Side-chain changes in a minibinder against a bacterial hydrolase

The target, an alpha/beta hydrolase from a Porticoccaceae bacterium: MISIGVPTVPLPLLLVPGSLCTDVLFQAQISAFKSDREVLVGDFSNCDSIETMATKVLTEAPAEFALAGLSMGGIVAFEMFRQAPERIERIALLGTNPRGELPEHVPVRHQQINNIAQGGVESLKTLVSQQLMPKYAFKSEQLLQLEPLVMEMALDVGTDEFINQWRALASRTDSWSTLKDIHCPALILCGVHDAQCNEKLHRNMALEIKHAKLEIIEEAGHLSTLDAPEQVNKALENWLNS

The starting binder, 66 residues long: MFDLDDDDYESLKRSLRHAVRYLKKKYKGGPPSSPLASLFGDNFDFDDDDDISPEALEAYYKMPVI

Backbone model:
């Protein structure tokens, strides 16, 4: 149905989640934007590289869309932009890192993969509680609400897809040079307390992108869409209408 | 040692303090299998912000999880 006085259909919003995350990561964004536009969550299942993840998401995506990626989803978004820049009308990069994997971190990735391959679901639960949650933590009260959601998502992703995603992260190449090619409206967003992808990194990313809007969220860590859903929604709304 | 300016260093220390509080609360004195567990020892005060060792901070910084 076509609206009078506006474009016939608002641009679809394609959301690409971080590692071990599902659409639950974006539950507040889906709720905020679903009545106004098509909202889609990227599926990169059965892919063990950033390149194949990007190709699969693009194959299933609309012809043109607004793209938002969080963490690993931002890394996938950089590759999607390299593969099909003409399809991406605007881009939002949330708590992410365009740098490639450091060679000294690759053995740690493989050790984590081996631990999950050997120990299954119980080892995945242990990784979430003992390695991921410490990186997401910034306040005690936040953790009571955050951990159940993170654990639910990780268990829904499961051990086989964990291994795929960790392989993709371990083999990722540097995306820094892609930033200068982004000429569409861009949002660069980071929680102040992000222990993985920090504020300085996002300020430097925004400097490389000519039309970037930088948003630093005071009461958020790495999973900003869960920590500060209203502030992230406001930033995304402004970016979608810019 | 890692190359961080003063603001990034203090932010990392704040993040690690929250991580330690989380781990101690969840595991009553730290997680038995965390890469960080051995760096905190029995004397790490849950509420003492001055007790973070440089070694614990470096281990936390170098742990690639996302």
């Amino acid at each position: 149905m076509i609206s009078i006085g506006v474009p016939t259909v608002p641009l679809p919003l394609l959301l690409v989640p971080g590692s071990l995350c599902t659409d639950v990561l974006f539950q507040a964004q889906i709720s905020a934007f679903k009545s106004d536009r098509e909202v889609l969550v990227g599926d990169f299942s059965n892919c063990d590289s950033i390149e194949t993840m990007a190709t699969k998401v693009l194959t299933e995506a609309p012809a043109e869309f607004a793209l938002a990626g969080l963490s690993m989803g931002g890394i996938v978004a950089f590759e999607m932009f390299r593969q099909a820049p003409e399809r991406i009308e605007r881009i939002a990069l949330l708590g992410t890192n365009p740098r490639g994997e450091l060679p000294e971190h690759v053995p740690v990735r493989h050790q984590q993969i081996n631990n999950i391959a050997q120990g299954g679901v119980e080892s995945l639960k242990t990784l979430v509680s003992q390695q991921l949650m410490p990186k997401y933590a910034f306040k005690s009260e936040q953790l009571l609400q955050l951990e159940p959601l993170v654990m639910e998502m990780a268990l829904d992703v499961g051990t086989d897809e964990f291994i795929n995603q960790w392989r993709a992260l371990a083999s990722r190449t540097d995306s820094w040079s892609t930033l200068k090619d982004i000429h569409c409206p861009a949002l660069i967003l980071c929680g102040v307390h992000d222990a993985q992808c920090n504020e300085k990194l996002h300020r430097n990313m925004a400097l490389e992108i000519k039309h970037a809007k930088l948003e630093i969220i005071e009461e958020a860590g790495h999973l900003s869409t869960l920590d500060a859903p209203e502030q992230v929604n406001k930033a995304l709304e402004n970016w979608l209408n810019s | 040692m890692f190359d961080l300016d003063d603001d990034d260093y203090e932010s990392l220390k704040r993040s690690l303090r929250h991580a330690v509080r989380y781990l101690k609360k969840k595991y009553k004195g730290g997680p038995p299998s965390s890469p960080l567990a051995s760096l905190f020892g029995d004397n790490f005060d849950f509420d003492d912000d001055d007790d973070i060792s440089p070694e614990a901070l470096e281990a936390y910084y170098k742990m690639p999880v996302i």

The binder's first helix lies along the target's Pro134, Phe138 and Glu147, and its second touches Gln130 and Gln131. Its third helix and C-terminal tail run past the target's Lys135 toward His105, Arg109 and Ser71. Every structure and binding effect here is computed, not measured. Each trial changes the current lead, initially the starting binder, and is compared with it.

Q: Does P31V/Y60M/M63E give this binder better predicted affinity than the current lead has?

A: No, poorer predicted affinity, so the changes are dropped. The binder's Tyr60, in the third helix, and Met63, in the tail, both rest against the target's Lys135 and hydrogen-bond to it through their backbones, while loop residue Pro31 only grazes the target. The variant cannot be placed reliably, so its contacts offer no explanation.

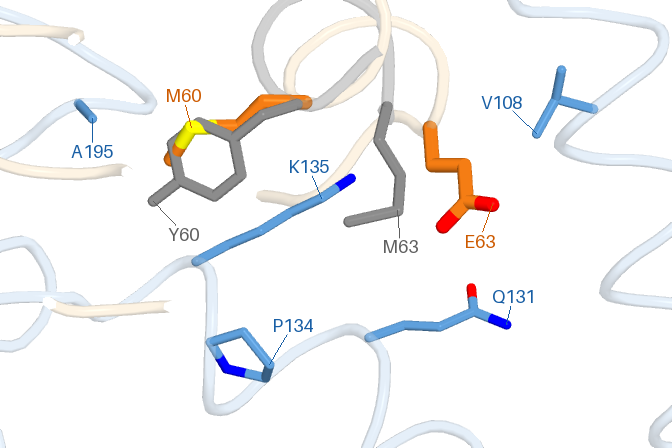
M63E and Y60M near the target's Gln131, Pro134 and Lys135, with old side chains gray, new ones orange and target residues blue. Only one of the repeated predictions is pictured each time, with dashes for its possible hydrogen bonds; the text goes by what most predictions agree on, which may be fewer bonds.

Q: Is K62L/M63I predicted to weaken or strengthen binding?

A: Strengthen it, and this becomes the current lead. At the end of the binder's third helix, Lys62 hardly reaches the target's His105, whereas Leu62 settles against Glu104. The binder's Ile63 keeps both links to the target's Lys135 and adds Gln131. Compact hydrophobic groups probably fit well against the carbon stretches of these polar side chains.

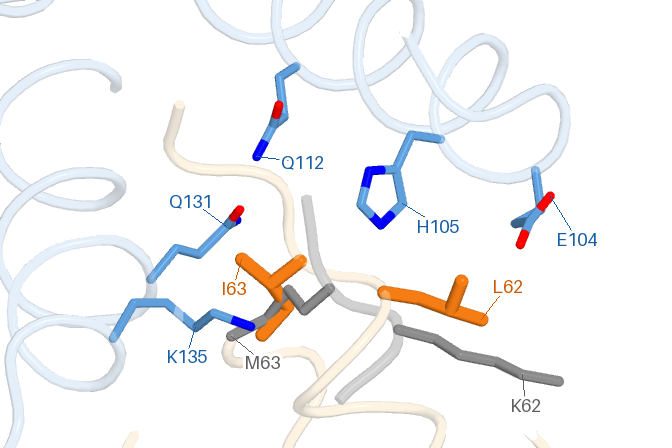
M63I and K62L beside the target's Glu104, Gln131 and Lys135.

Q: Would D5E/L23Y/P31E tighten or loosen the modelled grip on the target?

A: Loosen it, so the lead stays. In the binder's N-terminal loop, Asp5 forms a salt bridge with the target's Lys200, which the longer Glu5 misses. The binder's Glu31 gives up proline's contact with the target's Gln130, and Tyr23, in the first helix, merely meets Pro134 as leucine does. Two contacts seem to be lost for little return.

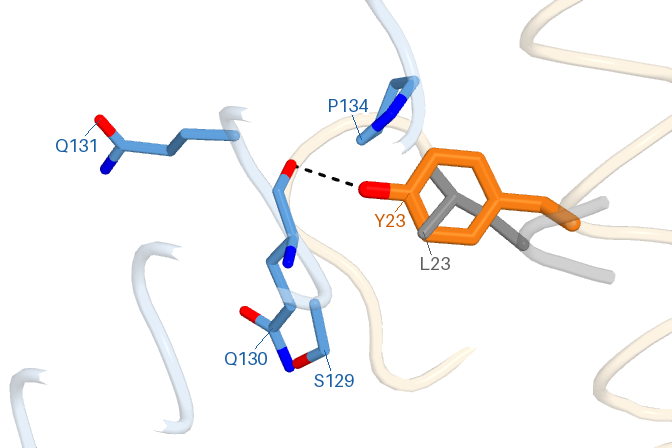
L23Y near the target's Gln130 and Pro134.

Q: Is A19M/Y22L expected to damage the interface?

A: Yes, predicted binding suffers badly, and the pair is discarded. In the binder's first helix, Tyr22 lies against the target's Met133, Leu143 and Leu144 and hydrogen-bonds to Glu147. Leu22, shorter and without a hydroxyl, shifts to the target's Ala137 through Ser140. The binder's Met19 touches the target's Pro134 just as alanine does, making the lost tyrosine the likelier cause.

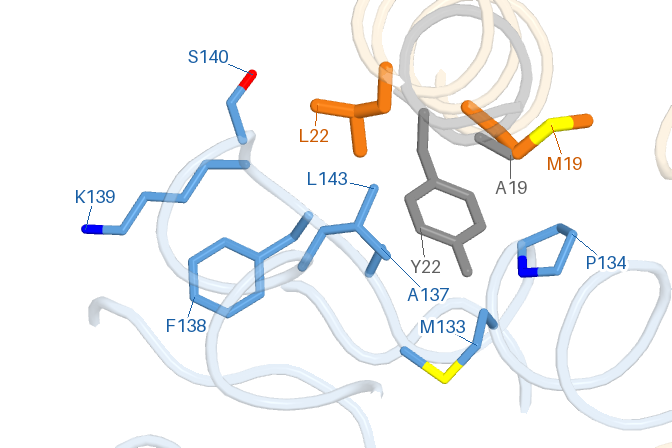
Y22L and A19M with the target's Met133, Pro134, Ala137 and Leu143.

Q: Does S15E/P35I leave predicted binding unchanged?

A: No, predicted binding goes up, and both changes are kept. The binder's Ser15, in the first helix, only brushes the target, while Glu15 is long enough to lie against its His193 and Ala195. In the binder's second helix, Ile35 trades proline's contact with the target's Gln131 for Gln130. Glutamate's extra reach plausibly contributes.

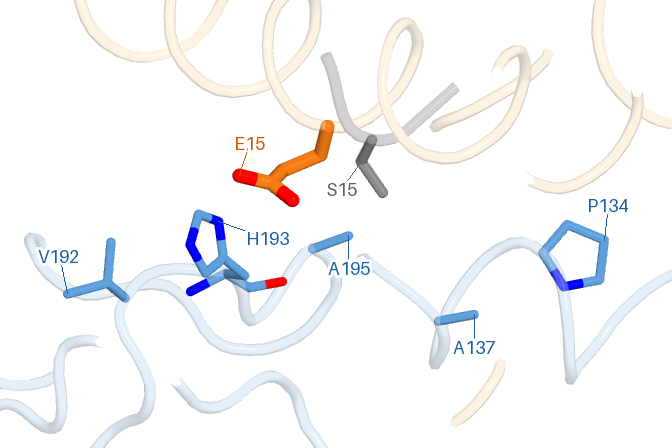
S15E beside the target's His193 and Ala195.

Q: Does D8N/L62F give better computed affinity than the current lead has?

A: No, poorer computed affinity, and the lead is retained. Early in the binder's first helix, neutral Asn8 cannot keep aspartate's salt bridge to the target's Lys200. The binder's Phe62 adds the target's His105 to leucine's contacts with Glu104 and Val108, but the binder's Phe2 and Tyr61 leave the target's Leu102. Either the lost charge or the added bulk could be responsible.

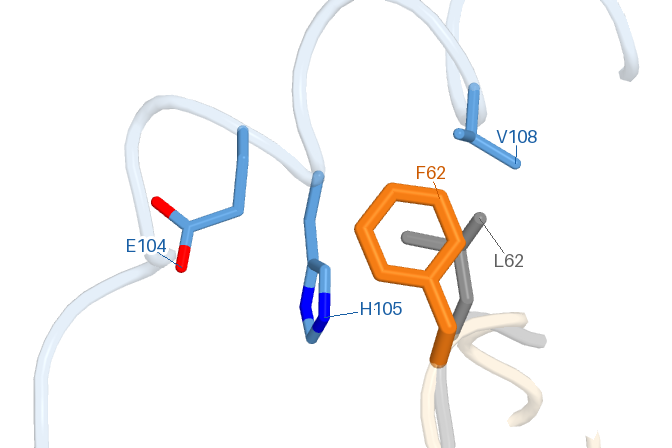
L62F among the target's Glu104, His105 and Val108.

Q: Is F2R/Y22R predicted to weaken or strengthen binding?

A: Weaken it, so neither change survives. Near the binder's N-terminus, Phe2 covers the target's Leu102 and Glu104, while Arg2 finds no lasting partner. The binder's Arg22 hydrogen-bonds to the target backbone at Pro134 and Ala137 but abandons Met133, Leu143 and Glu147. Flexible, charged side chains appear to be poor substitutes for rings on these partly hydrophobic surfaces.

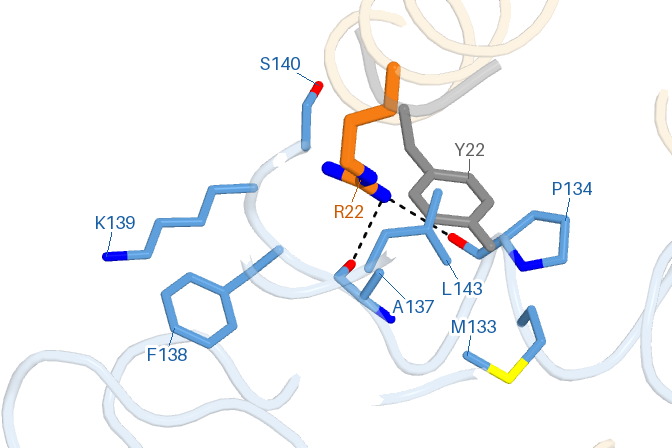
Y22R with the target's Met133, Pro134, Ala137 and Leu143.

Q: Would M1Y/Y60K tighten or loosen the modelled grip?

A: Loosen it sharply, and the lead stands. The binder's Tyr60 lies against the target's Lys135 and Ala195, but Lys60 loses these contacts and the backbone hydrogen bond. Removing a ring and placing a positive charge near another lysine probably explains much of the drop. The binder's first residue has little contact as either methionine or tyrosine.

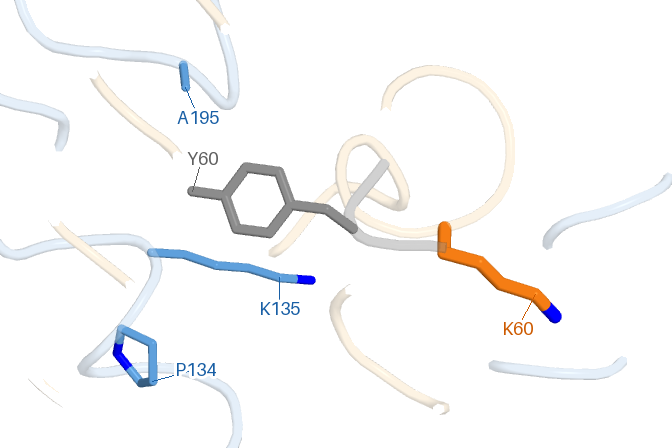
Y60K near the target's Lys135 and Ala195.

Q: Is K25M/V65L expected to damage the interface?

A: No, predicted binding roughly holds, though the changes are not adopted. In the binder's first helix, Met25 extends lysine's contact with the target's Ser140 to Glu141 and Leu144. In the tail, Leu65 keeps the target's Lys135 and Gln196 but loses valine's contacts with Leu132 and Tyr136. A gain and a loss may cancel.

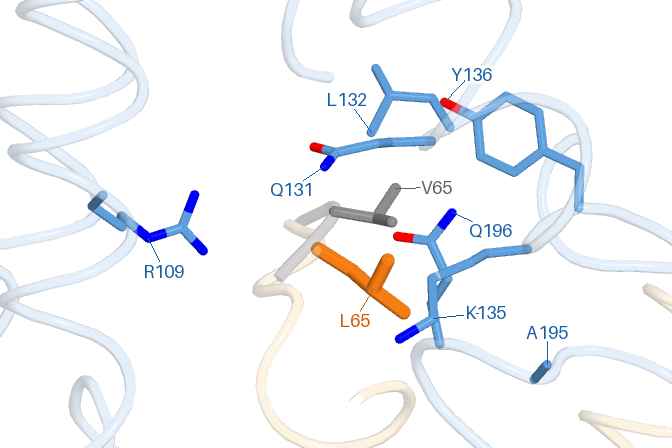
V65L among the target's Leu132, Lys135, Tyr136 and Gln196.

Q: Does E15Q/L62N leave predicted binding unchanged?

A: No, predicted binding goes down, so the pair is set aside. The binder's Gln15 gains a hydrogen bond to the backbone of the target's Asp194 but loses glutamate's contact with His193. The binder's polar Asn62 only skims the target's Glu104 and Val108, where leucine sits snugly. The salt bridge from the binder's Asp5 also disappears, so the cost may be spread widely.

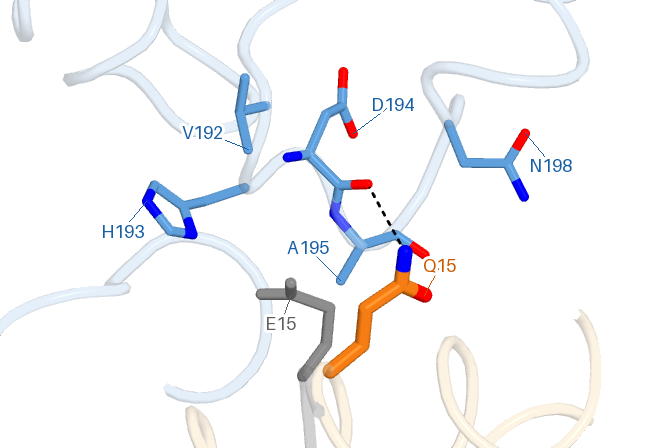
E15Q near the target's His193, Asp194 and Ala195.

Q: Does P54E/Y60F give better predicted affinity than the current lead has?

A: Yes, better predicted affinity, making this the current lead. The binder's Phe60 keeps tyrosine's contact and backbone hydrogen bond with the target's Lys135, though not its contact with Ala195, suggesting that the hydroxyl is dispensable. Position 54, also in the third helix, stays clear of the target. These contacts do not explain the gain, although elsewhere the binder's Lys25 forms a salt bridge with the target's Glu141.

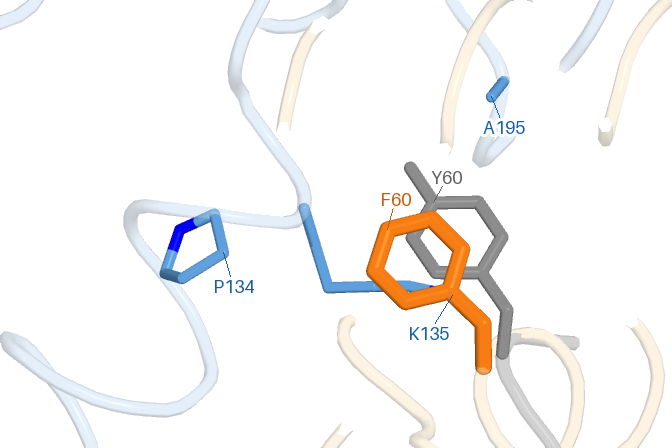
Y60F beside the target's Pro134, Lys135 and Ala195.

Q: Is I63Y/V65Q predicted to weaken or strengthen binding?

A: Weaken it greatly, and both changes are rejected. The binder's Tyr63 keeps its backbone hydrogen bond to the target's Lys135 but lies against Val108 instead of Gln131 and Lys135. The binder's Gln65 gains a hydrogen bond to the target's Gln196 and loses Tyr136. The tail's surroundings seem to suit aliphatic side chains better than a bulky ring or a polar amide.

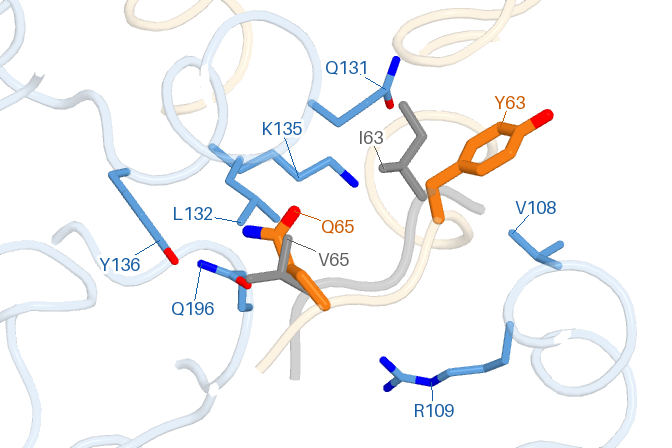
V65Q and I63Y with the target's Val108, Lys135, Tyr136 and Gln196.

Q: Would F60T/P64V tighten or loosen the modelled grip?

A: Loosen it considerably, so the lead is kept. The binder's Thr60 retains the backbone hydrogen bond to the target's Lys135 but no longer lies against it. In the tail, Val64 preserves proline's contacts with the target's His105, Val108 and Arg109. The missing ring is therefore the stronger suspect.

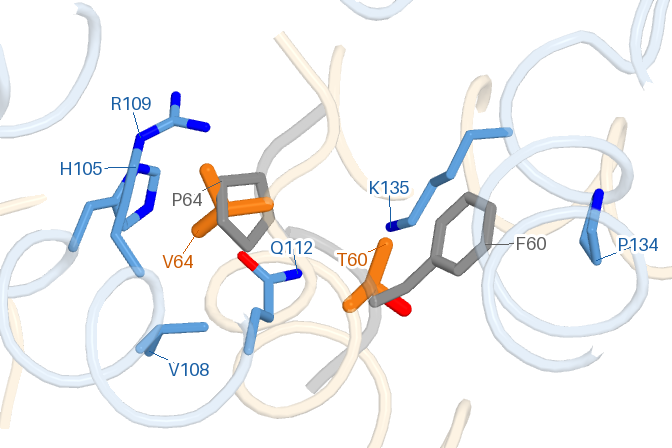
P64V and F60T near the target's His105, Val108, Arg109 and Lys135.

Q: Is H18L/P64Q expected to damage the interface?

A: No, predicted binding stays about level, and the lead does not change. In the binder's first helix, Leu18 touches the target's Ala137 as histidine does. The binder's Gln64 keeps the target's His105 and Arg109 while losing Val108 and Gln112. Proline thus appears replaceable here.

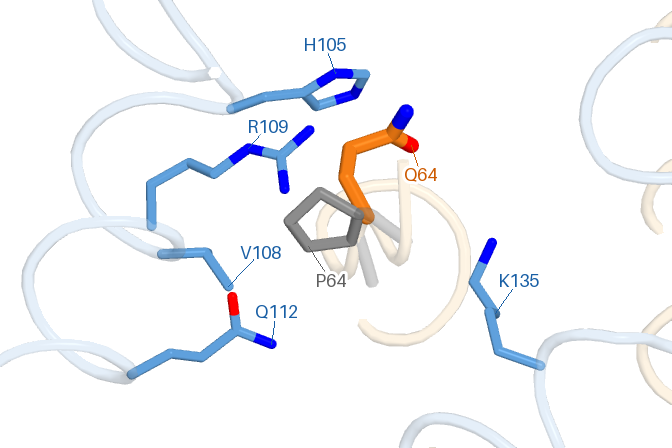
P64Q beside the target's His105, Val108, Arg109 and Gln112.

Q: Does Y22Q/L62Y/V65S leave predicted binding unchanged?

A: No, predicted binding falls steeply, and the changes are discarded. They remove the binder's Tyr22 ring from the target's Met133 and Leu143, enlarge the leucine beside Glu104, and put a small polar group where valine meets Leu132 and Tyr136. No dependable bound structure emerges, so the loss cannot be traced to any one change.

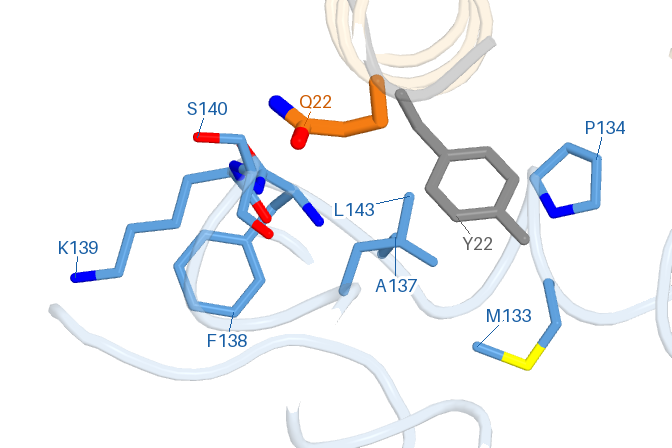
Y22Q with the target's Met133, Pro134 and Leu143.

Q: Does K25L/F46P/I66E give better computed affinity than the current lead has?

A: Yes, better computed affinity, and all three are kept. The binder's terminal Ile66 rests on the target's Ser71, Ile75 and Cys197. Glu66 keeps Ile75, adds Leu169, forms salt bridges with Arg109 and Arg172, and hydrogen-bonds through its backbone to Ser19, Ser71 and Met72. The two arginines probably outweigh repulsion from the target's nearby Glu101. The binder's Leu25 exchanges a salt bridge with the target's Glu141 for contact with Leu144, and loop position 46 stays off the target.

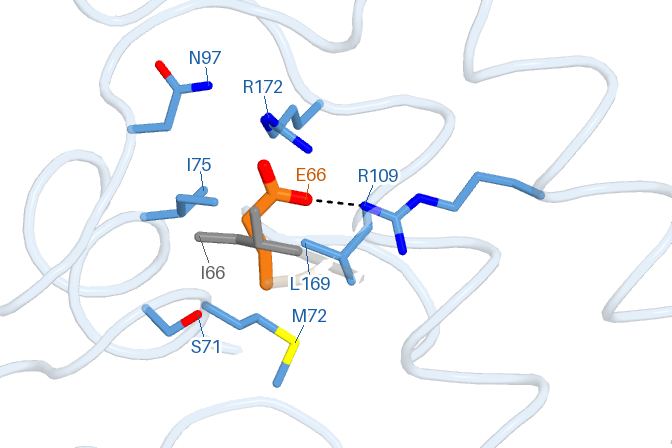
I66E among the target's Ser71, Ile75, Arg109, Leu169 and Arg172.

This last lead is the best design overall and is predicted, with a confidently modelled interface, to bind far better than the start. It carries S15E/K25L/P35I/F46P/P54E/Y60F/K62L/M63I/I66E.

Its sequence: MFDLDDDDYESLKRELRHAVRYLKLKYKGGPPSSILASLFGDNFDPDDDDDISEEALEAFYLIPVE

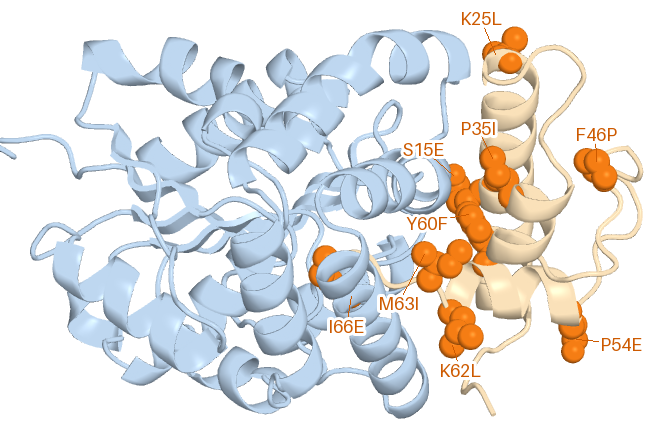
The final complex, with the target pale blue, the binder pale orange and side chains that differ from the start as orange spheres.

Because every trial combines changes, each position's preference is an inference. The predictions favor two aromatic anchors on the binder: Tyr22, spanning the target's Met133, Leu143 and Glu147, and a ring at position 60 against the target's Lys135. They favor aliphatic side chains at binder positions 25, 62, 63 and 65. They also favor acidic ones, with Asp5 and Asp8 facing the target's Lys200, Glu15 beside its His193, and Glu66 near its Arg109 and Arg172. Binder positions 18 and 64 look tolerant. The predictions argue against removing either anchor's ring, neutralizing Asp8 or Glu15, and placing aromatic or polar side chains at 62 and 63 or polar ones at 65.